Interviewer: How does a binder grip a largely helical surface where acidic side chains lie among hydrophobic ones? That is the problem at this site on a class I SAM-dependent DNA methyltransferase from an unclassified Saccharopolyspora.

The target: MRDFAESSRREQAAAFDTIGGAYDAAFGQREAQLAAGEWLAGALPQRARVLDLGCGTGLPTAAQLVDAGFDVTGVDISAEMLRLARGNVPEADLHRRDMLTLRPDGADGLGRFDAATAFFSLLMLSRAEIAEMLATLGRLLVPGGLLALSMVEMDQDYQQVSFLGSEIRVSGYPRQELSRMLEPARFTILEDHVVAYQPTDTSTGAEPEMQHYLRCRRD

The starting nanobody: QVQLQESGGGLVQAGGSLRLSCAAAGRTSSIRVMGWFRQAPGKEREFVGTMYLRWGITYYADSVKGRFIISRDNAKNTVYLQMNSLKPEDTAVYYCAARKGKKGSYLGFDYWGQGTQVTVSS

Structure prediction before any mutation:
């Protein structure tokens, strides 16, 4: 049992409870994220089951996926983020849940999904946990299911940083290192690119970053 | 059926501003996304930007980000494109587009206007 890991996840949840809607204000222009969601909208039929990992306030991704006609399940560890998401995207099936506990089968199983989105959410895990989560995503997706993933490009493992007035821990990889993790996790990379992102509102301390986007298919 | 009518095009000097309007008429309650595209002579039609009407979420092409702003007037079923810091490269016919319904992409629009010419002189 890892008491430190459970305590650390509670601290991460508390930080995002404090951040709340300020996240959306700081990151107002999310064109690459929206483009990835439009890729899913074009690739999948109506009522496809889509899992949004770390759905936050539901904007923009859960809203985009619901608008596309998908059956959306969203998960997040922050109670305040989910409260906002229920207001923004009442059509989505929203769960307060640690993503590492997700499974397709059993009493609390979610079934399998035709696609999953993980936009800037896996970075809240340690590198070991990110590797575990990629394997879990392989089990949560149907064969041929799609994954849209984004991370901030960095070379850190669970490093404490200040973010929007709160203390959080983040992990990330250089581009090539993250990309090399996907094939062993049984994903085929369909698209892999990096974008320079400039925040639209820097009054809350948001800073420029390099964002790594991956579009994948589960083998 | 939905009809879209653009207005506000014209000739403007580089560095200037112009506001386009797109009025929607007909069965507009099913429209979920409205947007703007443009086509310069000899080029393919290019995405400019969109708005998800329910949430006000906007999405812009890189070439116009920070200069163009999409807004709406809920009472008039009208979407606007405010174009600032215009460049000769912005010269094109600008089209309003609307997407109803449950599935699509920002490139998969169901209804299109006739277009309005914008010319930016140097």
């Amino acid at each position: 049992m890892r008491d430190f890991a459970e305590s650390s996840r509670r601290e991460q949840a508390a930080a995002f409870d404090t951040i709340g809607g300020a996240y959306d204000a700081a990151f107002g222009q999310r064109e690459a994220q929206l483009a990835a969601g439009e890729w899913l909208a074009g690739a999948l039929p109506q009522r496809a089951r889509v899992l949004d990992l770390g759905c936050g306030t539901g904007l923009p991704t859960a809203a985009q996926l619901v608008d596309a006609g998908f059956d959306v399940t969203g998960v997040d560890i922050s109670a305040e983020m989910l409260r906002l998401a229920r207001g923004n995207v009442p059509e989505a099936d929203l769960h307060r849940r640690d993503m590492l506990t997700l499974r397709p089968d059993g009493a609390d199983g979610l079934g399998r999904f035709d696609a999953a989105t993980a936009f800037f959410s896996l970075l809240m895990l340690s590198r070991a946990e990110i590797a575990e989560m990629l394997a879990t995503l392989g089990r949560l997706l149907v064969p041929g299911g799609l994954l849209a993933l984004s991370m901030v490009e960095m070379d850190q493992d669970y490093q404490q940083v200040s973010f929007l007035g709160s203390e959080i821990r983040v992990s990330g990889y250089p581009r090539q290192e993250l990309s090399r993790m996907l094939e062993p996790a049984r994903f085929t990379i369909l698209e892999d690119h990096v974008v320079a992102y400039q925040p639209t509102d820097t009054s809350t301390g948001a800073e420029p970053e390099m964002q790594h986007y991956l579009r994948c298919r589960r083998d | 059926q939905v009809q879209l009518q653009e207005s506000g095009g014209g000739l403007v000097q580089a560095g200037g501003s112009l506001r386009l309007s797109c009025a929607a008429a007909g069965r507009t309650s099913s429209i979920r996304v409205m947007g703007w595209f443009r086509q310069a002579p000899g080029k393919e039609r290019e995405f400019v930007g969109t708005m998800y009407l329910r949430w006000g979420i906007t999405y812009y092409a890189d070439s116009v980000k920070g200069r163009f702003i999409i807004s709406r007037d809920n009472a008039k079923n009208t979407v606007y494109l405010q174009m600032n810091s215009l460049k000769p490269e912005d010269t094109a016919v600008y089209y309003c587009a609307a997407r109803k319904g449950k599935k699509g992409s920002y490139l998969g629009f169901d209804y299109w206007g006739q277009g309005t010419q914008v010319t930016v002189s140097s």

Designer: It has to cover the nonpolar surface without burying charges unpartnered. Every structure and outcome here is computed, and none is measured. Numbering runs sequentially along each chain, not by an antibody scheme.

Interviewer: Does K103R, in CDR3, match, exceed or fall short of the starting design's binding?

Designer: It is predicted to exceed it, and carries forward. Lysine only grazes target Q46, D67 and A68, and arginine grazes the latter two. Binder R54 gains a hydrogen bond to target N88's backbone, while binder R32 loses its packing against D67. These shifts don't clearly explain the gain.

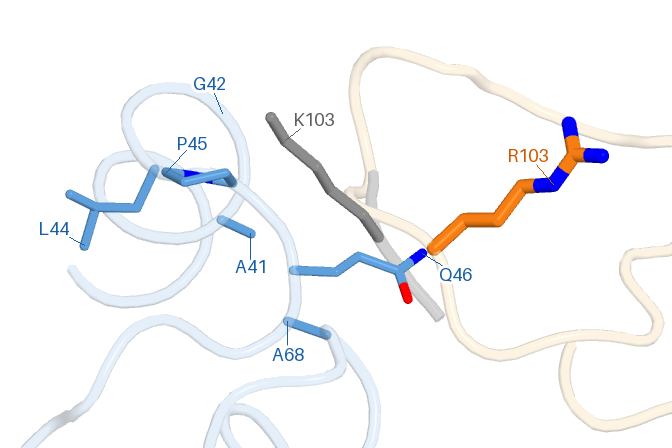
K103R near target Q46 and A68, with the old side chain gray, the new one orange and target residues blue. Only one of the repeated predictions is pictured each time, with dashes for its possible hydrogen bonds; the description keeps to bonds found in a majority of the models.

Interviewer: Is the neighboring K102P mutant a stronger binder than the best design so far?

Designer: No, it is predicted to be far weaker. K102 rests against target D67, and the mutant has no reliable placement. Proline removes a positive charge and constrains the CDR3 backbone; either could matter.

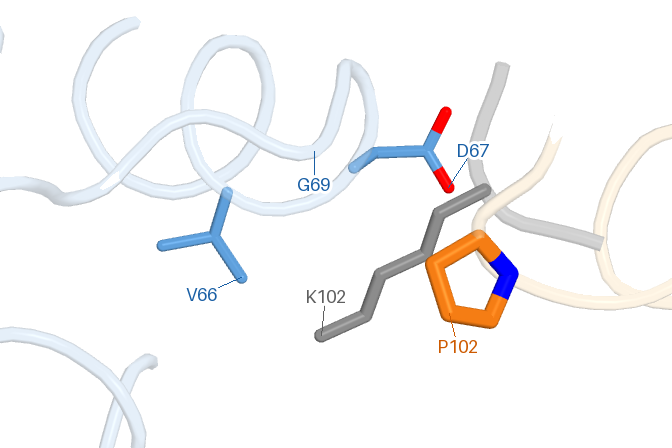
K102P, overlaid on the earlier pose, near target V66, D67 and G69.

Interviewer: Is R32K+Y59V+Y106V deleterious or advantageous?

Designer: Severely deleterious to predicted binding. R32 in CDR1 forms a salt bridge with target D67, Y59 in CDR2 lies across target L34, A35 and E38, and Y106 in CDR3 has no lasting contact. The mutant's position is uncertain, and no single replacement can be blamed.

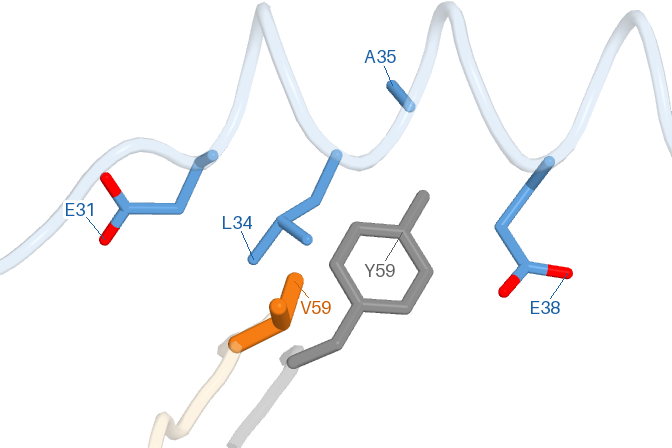
Y59V near target E31, L34, A35 and E38.

Interviewer: Would R32N bind better or worse?

Designer: Far worse, by prediction, with no convincing bound arrangement. Short, neutral asparagine cannot reproduce arginine's salt bridge to target D67, which this version of the binder may depend on.

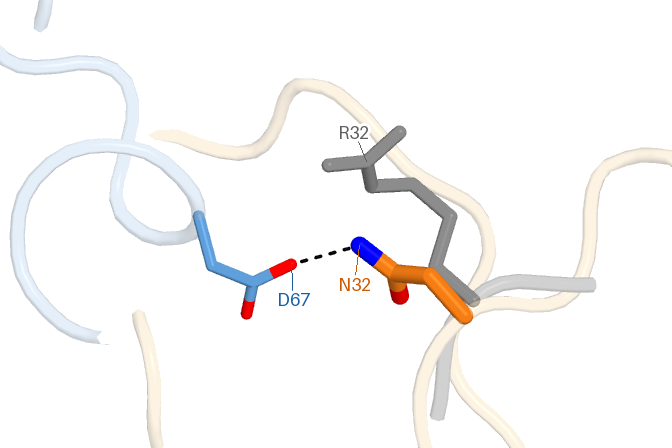
R32N near target D67.

Interviewer: Does R99Y, in CDR3, disrupt or promote association?

Designer: Modelled association is badly disrupted. R99 also pairs with target D67, and the mutant cannot be placed reliably. A neutral ring is probably a poor substitute for a positive group beside that carboxylate.

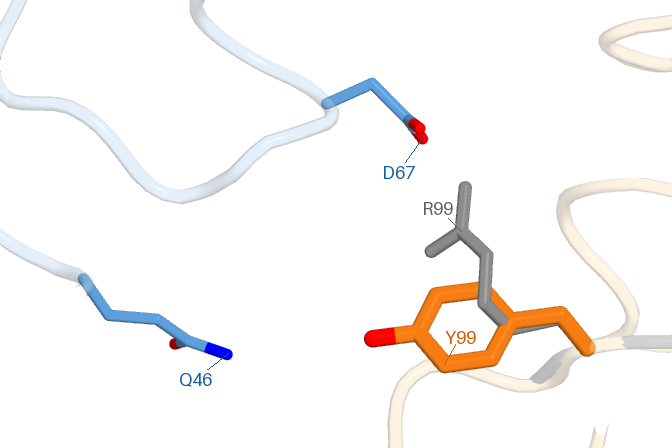
R99Y, overlaid on the earlier pose, near target Q46 and D67.

Interviewer: Does R103T retain, exceed or fall short of the binding of the best design so far?

Designer: Predicted binding is roughly retained, so R103 stays. Arginine brushes target D67 and A68; threonine brushes Q46 and A68. Binder Y52 shifts from target D67 to Q64 and binder Y59 reaches target E31, while binder R54 and R99 lose their respective links to N88 and D67. Position 103 apparently needs no positive charge.

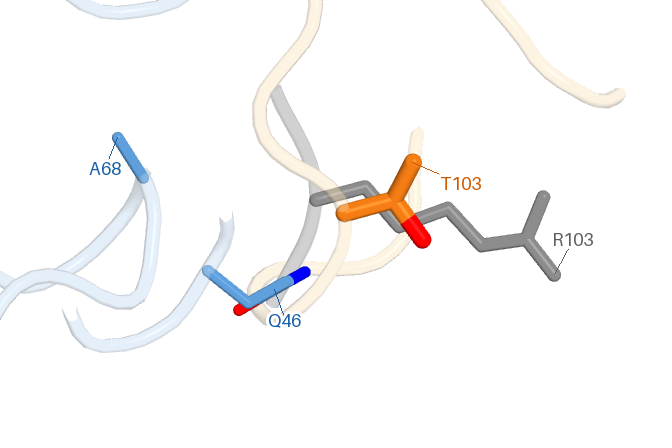
R103T near target Q46 and A68.

Interviewer: Is R103Y a stronger binder?

Designer: No, it is computed to be much weaker, with no dependable pose. Arginine's faint contacts don't explain that. Since lysine, arginine and threonine are accommodated, perhaps a bulky, rigid ring doesn't fit.

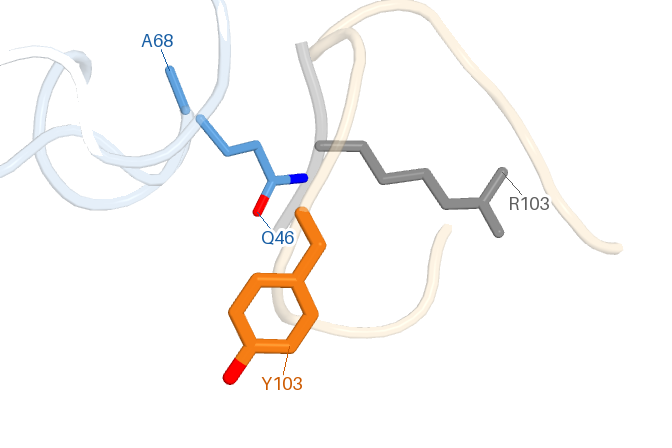
R103Y, overlaid on the earlier pose, near target Q46 and A68.

Interviewer: Is W55T, in CDR2, harmful or helpful?

Designer: Very harmful to predicted binding. W55 covers target L59 and A63 and hydrogen-bonds to N88's backbone. Threonine is probably too small to do both jobs, and the mutant's placement is unresolved.

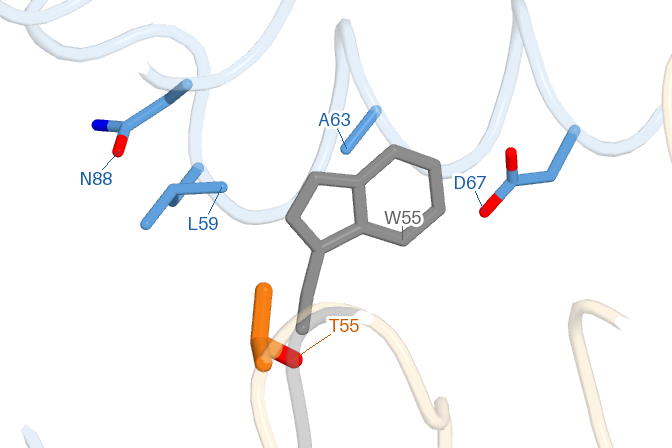
W55T near target L59, A63, D67 and N88.

Interviewer: Would S105D, in CDR3, bind better or worse?

Designer: It is expected to bind far worse. S105 has no steady contact to lose, and the mutant gives no trustworthy complex to inspect. Repulsion from nearby target E38 is one possibility.

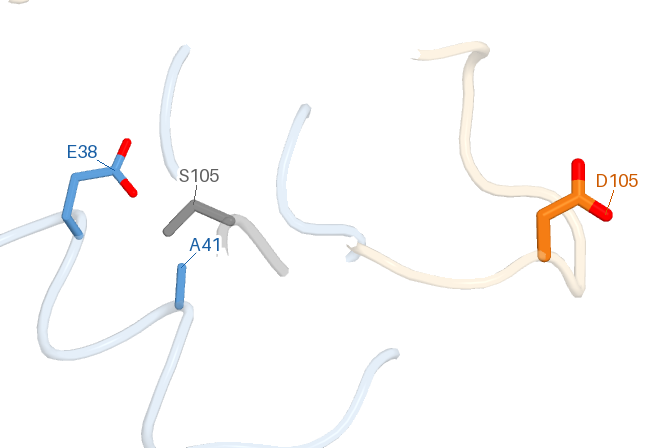
S105D, overlaid on the earlier pose, near target E38 and A41.

Interviewer: Does R32N+Y106V+G108N disrupt or promote association?

Designer: Modelled association is promoted, and all three carry forward. N32 hydrogen-bonds to target D67 in place of the salt bridge. In CDR3, V106's backbone bonds to target E38 where Y106 had no stable contact, and position 108 has none before or after. Binder K102 gains packing against target V66, while binder Y52 loses its bond to E38.

R32N alone fares far worse, so its effect evidently depends on its companions, whose contributions can't be separated.

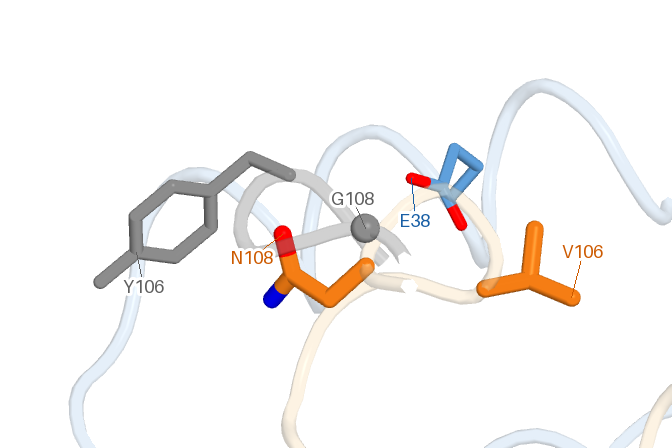
Y106V+G108N near target E38, with the old binder overlaid on the new pose.

Interviewer: Does V33H, in CDR1, match, exceed or fall short of that design?

Designer: It far exceeds it in predicted binding, and is kept. Valine only skims target D67, whereas histidine hydrogen-bonds to it. Binder Y52 also gains packing against target Q64. Giving the carboxylate another polar partner probably explains much of the gain.

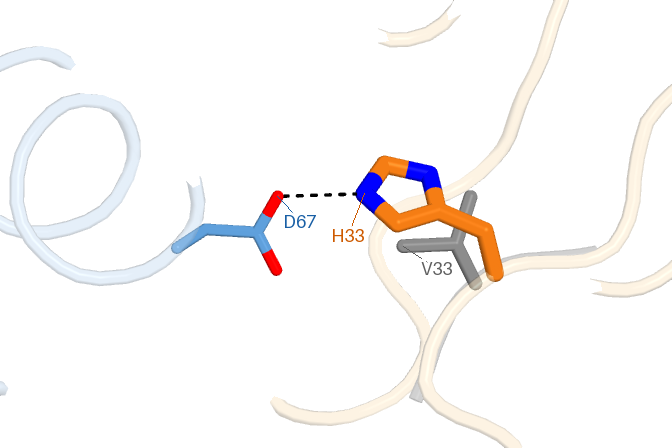
V33H near target D67.

Interviewer: Is Y59P a stronger binder?

Designer: No, far weaker in the prediction, with no clear docking position. Proline probably cannot replace tyrosine's broad coverage of target L34, A35 and E38, and it may distort the binder's backbone.

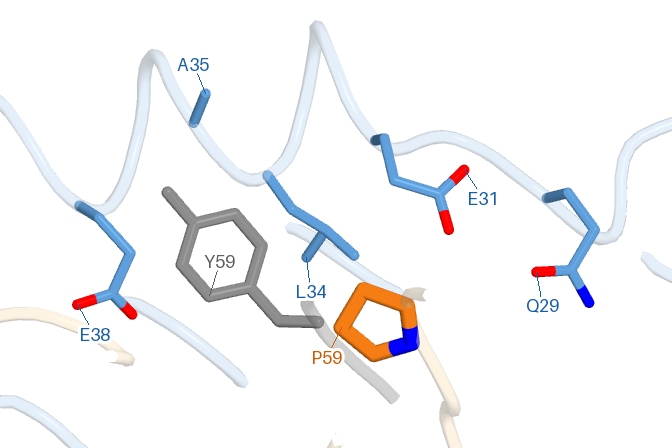
Y59P near target E31, L34, A35 and E38.

Interviewer: Is I57F, in CDR2, deleterious or advantageous?

Designer: Advantageous to predicted binding, so it is kept. Isoleucine sits against target L34 and P60; phenylalanine keeps both and reaches A63. The wider hydrophobic coverage seems to outweigh a lost backbone hydrogen bond between binder R103 and target D67.

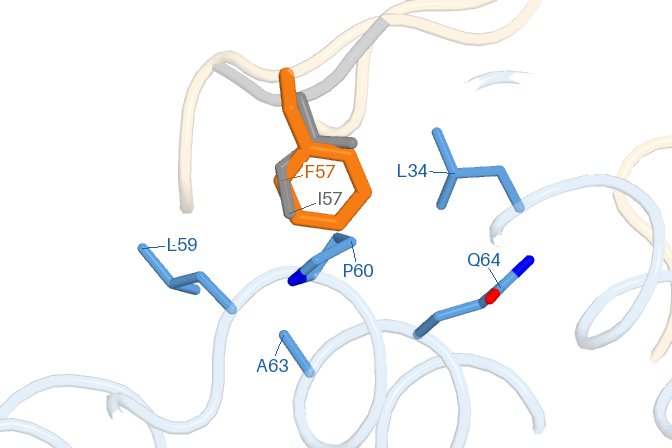
I57F near target L34, P60 and A63.

Interviewer: Would V106D bind better or worse?

Designer: Far worse, as modelled. Valine lies against target E38 and bonds to it through its backbone; aspartate keeps no steady contact. Binder Y52 regains its bond to E38, but binder S105 loses its own, and binder R99 and G104 lose bonds to the target backbone at D67 and A68. Charge repulsion plausibly displaces CDR3.

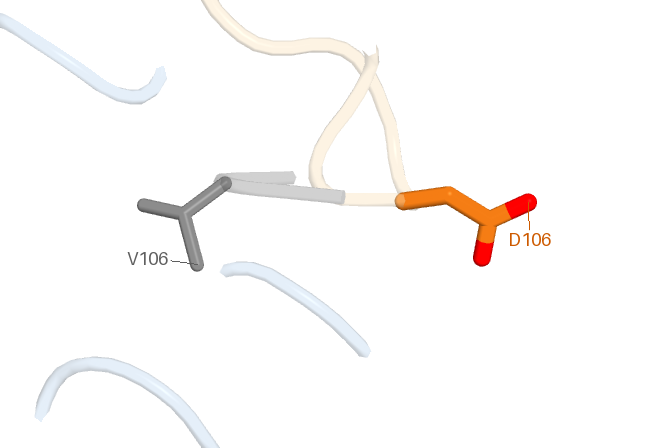
V106D, with the old binder overlaid on the new pose.

Interviewer: Does N32Y+R54N+K102H disrupt or promote association?

Designer: Predicted association is severely disrupted. N32 now hardly meets target D67, but R54 in CDR2 forms a salt bridge with target E91, and K102 lies against target V66, D67 and G69. The mutant has no credible pose. Losing two positive side chains may matter, though the three replacements can't be disentangled.

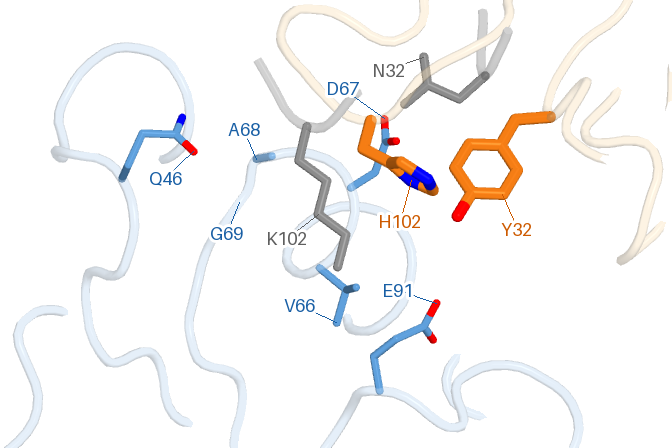
K102H+N32Y, with target V66, D67, G69 and E91.

Interviewer: Which design is best overall?

Designer: The one carrying R32N+V33H+I57F+K103R+Y106V+G108N. It is predicted to bind far better than the start, with a confidently modelled interface.

Its sequence: QVQLQESGGGLVQAGGSLRLSCAAAGRTSSINHMGWFRQAPGKEREFVGTMYLRWGFTYYADSVKGRFIISRDNAKNTVYLQMNSLKPEDTAVYYCAARKGKRGSVLNFDYWGQGTQVTVSS

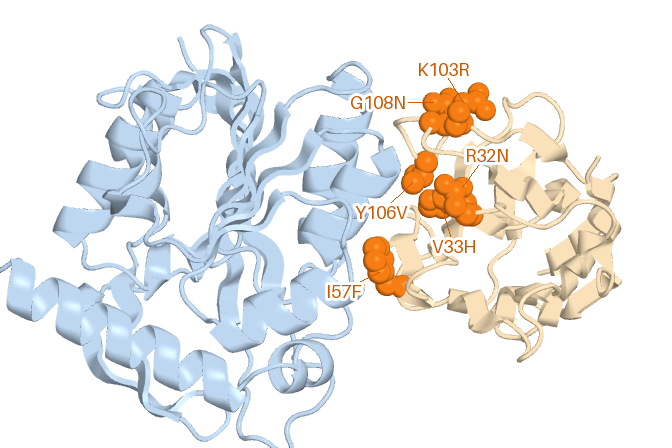
The final complex, with the target pale blue, the binder pale orange and side chains that differ from the start as orange spheres.

Interviewer: What does this target want from a binder?

Designer: The predictions favor large aromatics at binder positions 55, 57 and 59, covering the patch around target L34, L59, P60 and A63. Around target D67 they favor hydrogen-bonding and positive partners: binder H33, R99 and K102. Binder R54 pairs with target E91, though its contribution isn't isolated, and neutral S105 and V106 engage target E38.

They disfavor aspartate at binder positions 105 and 106, proline at 59 and 102, tyrosine at 99 and 103, and shrinking W55 to threonine. Position 32 depends on context: asparagine is favored there only alongside the accompanying CDR3 replacements.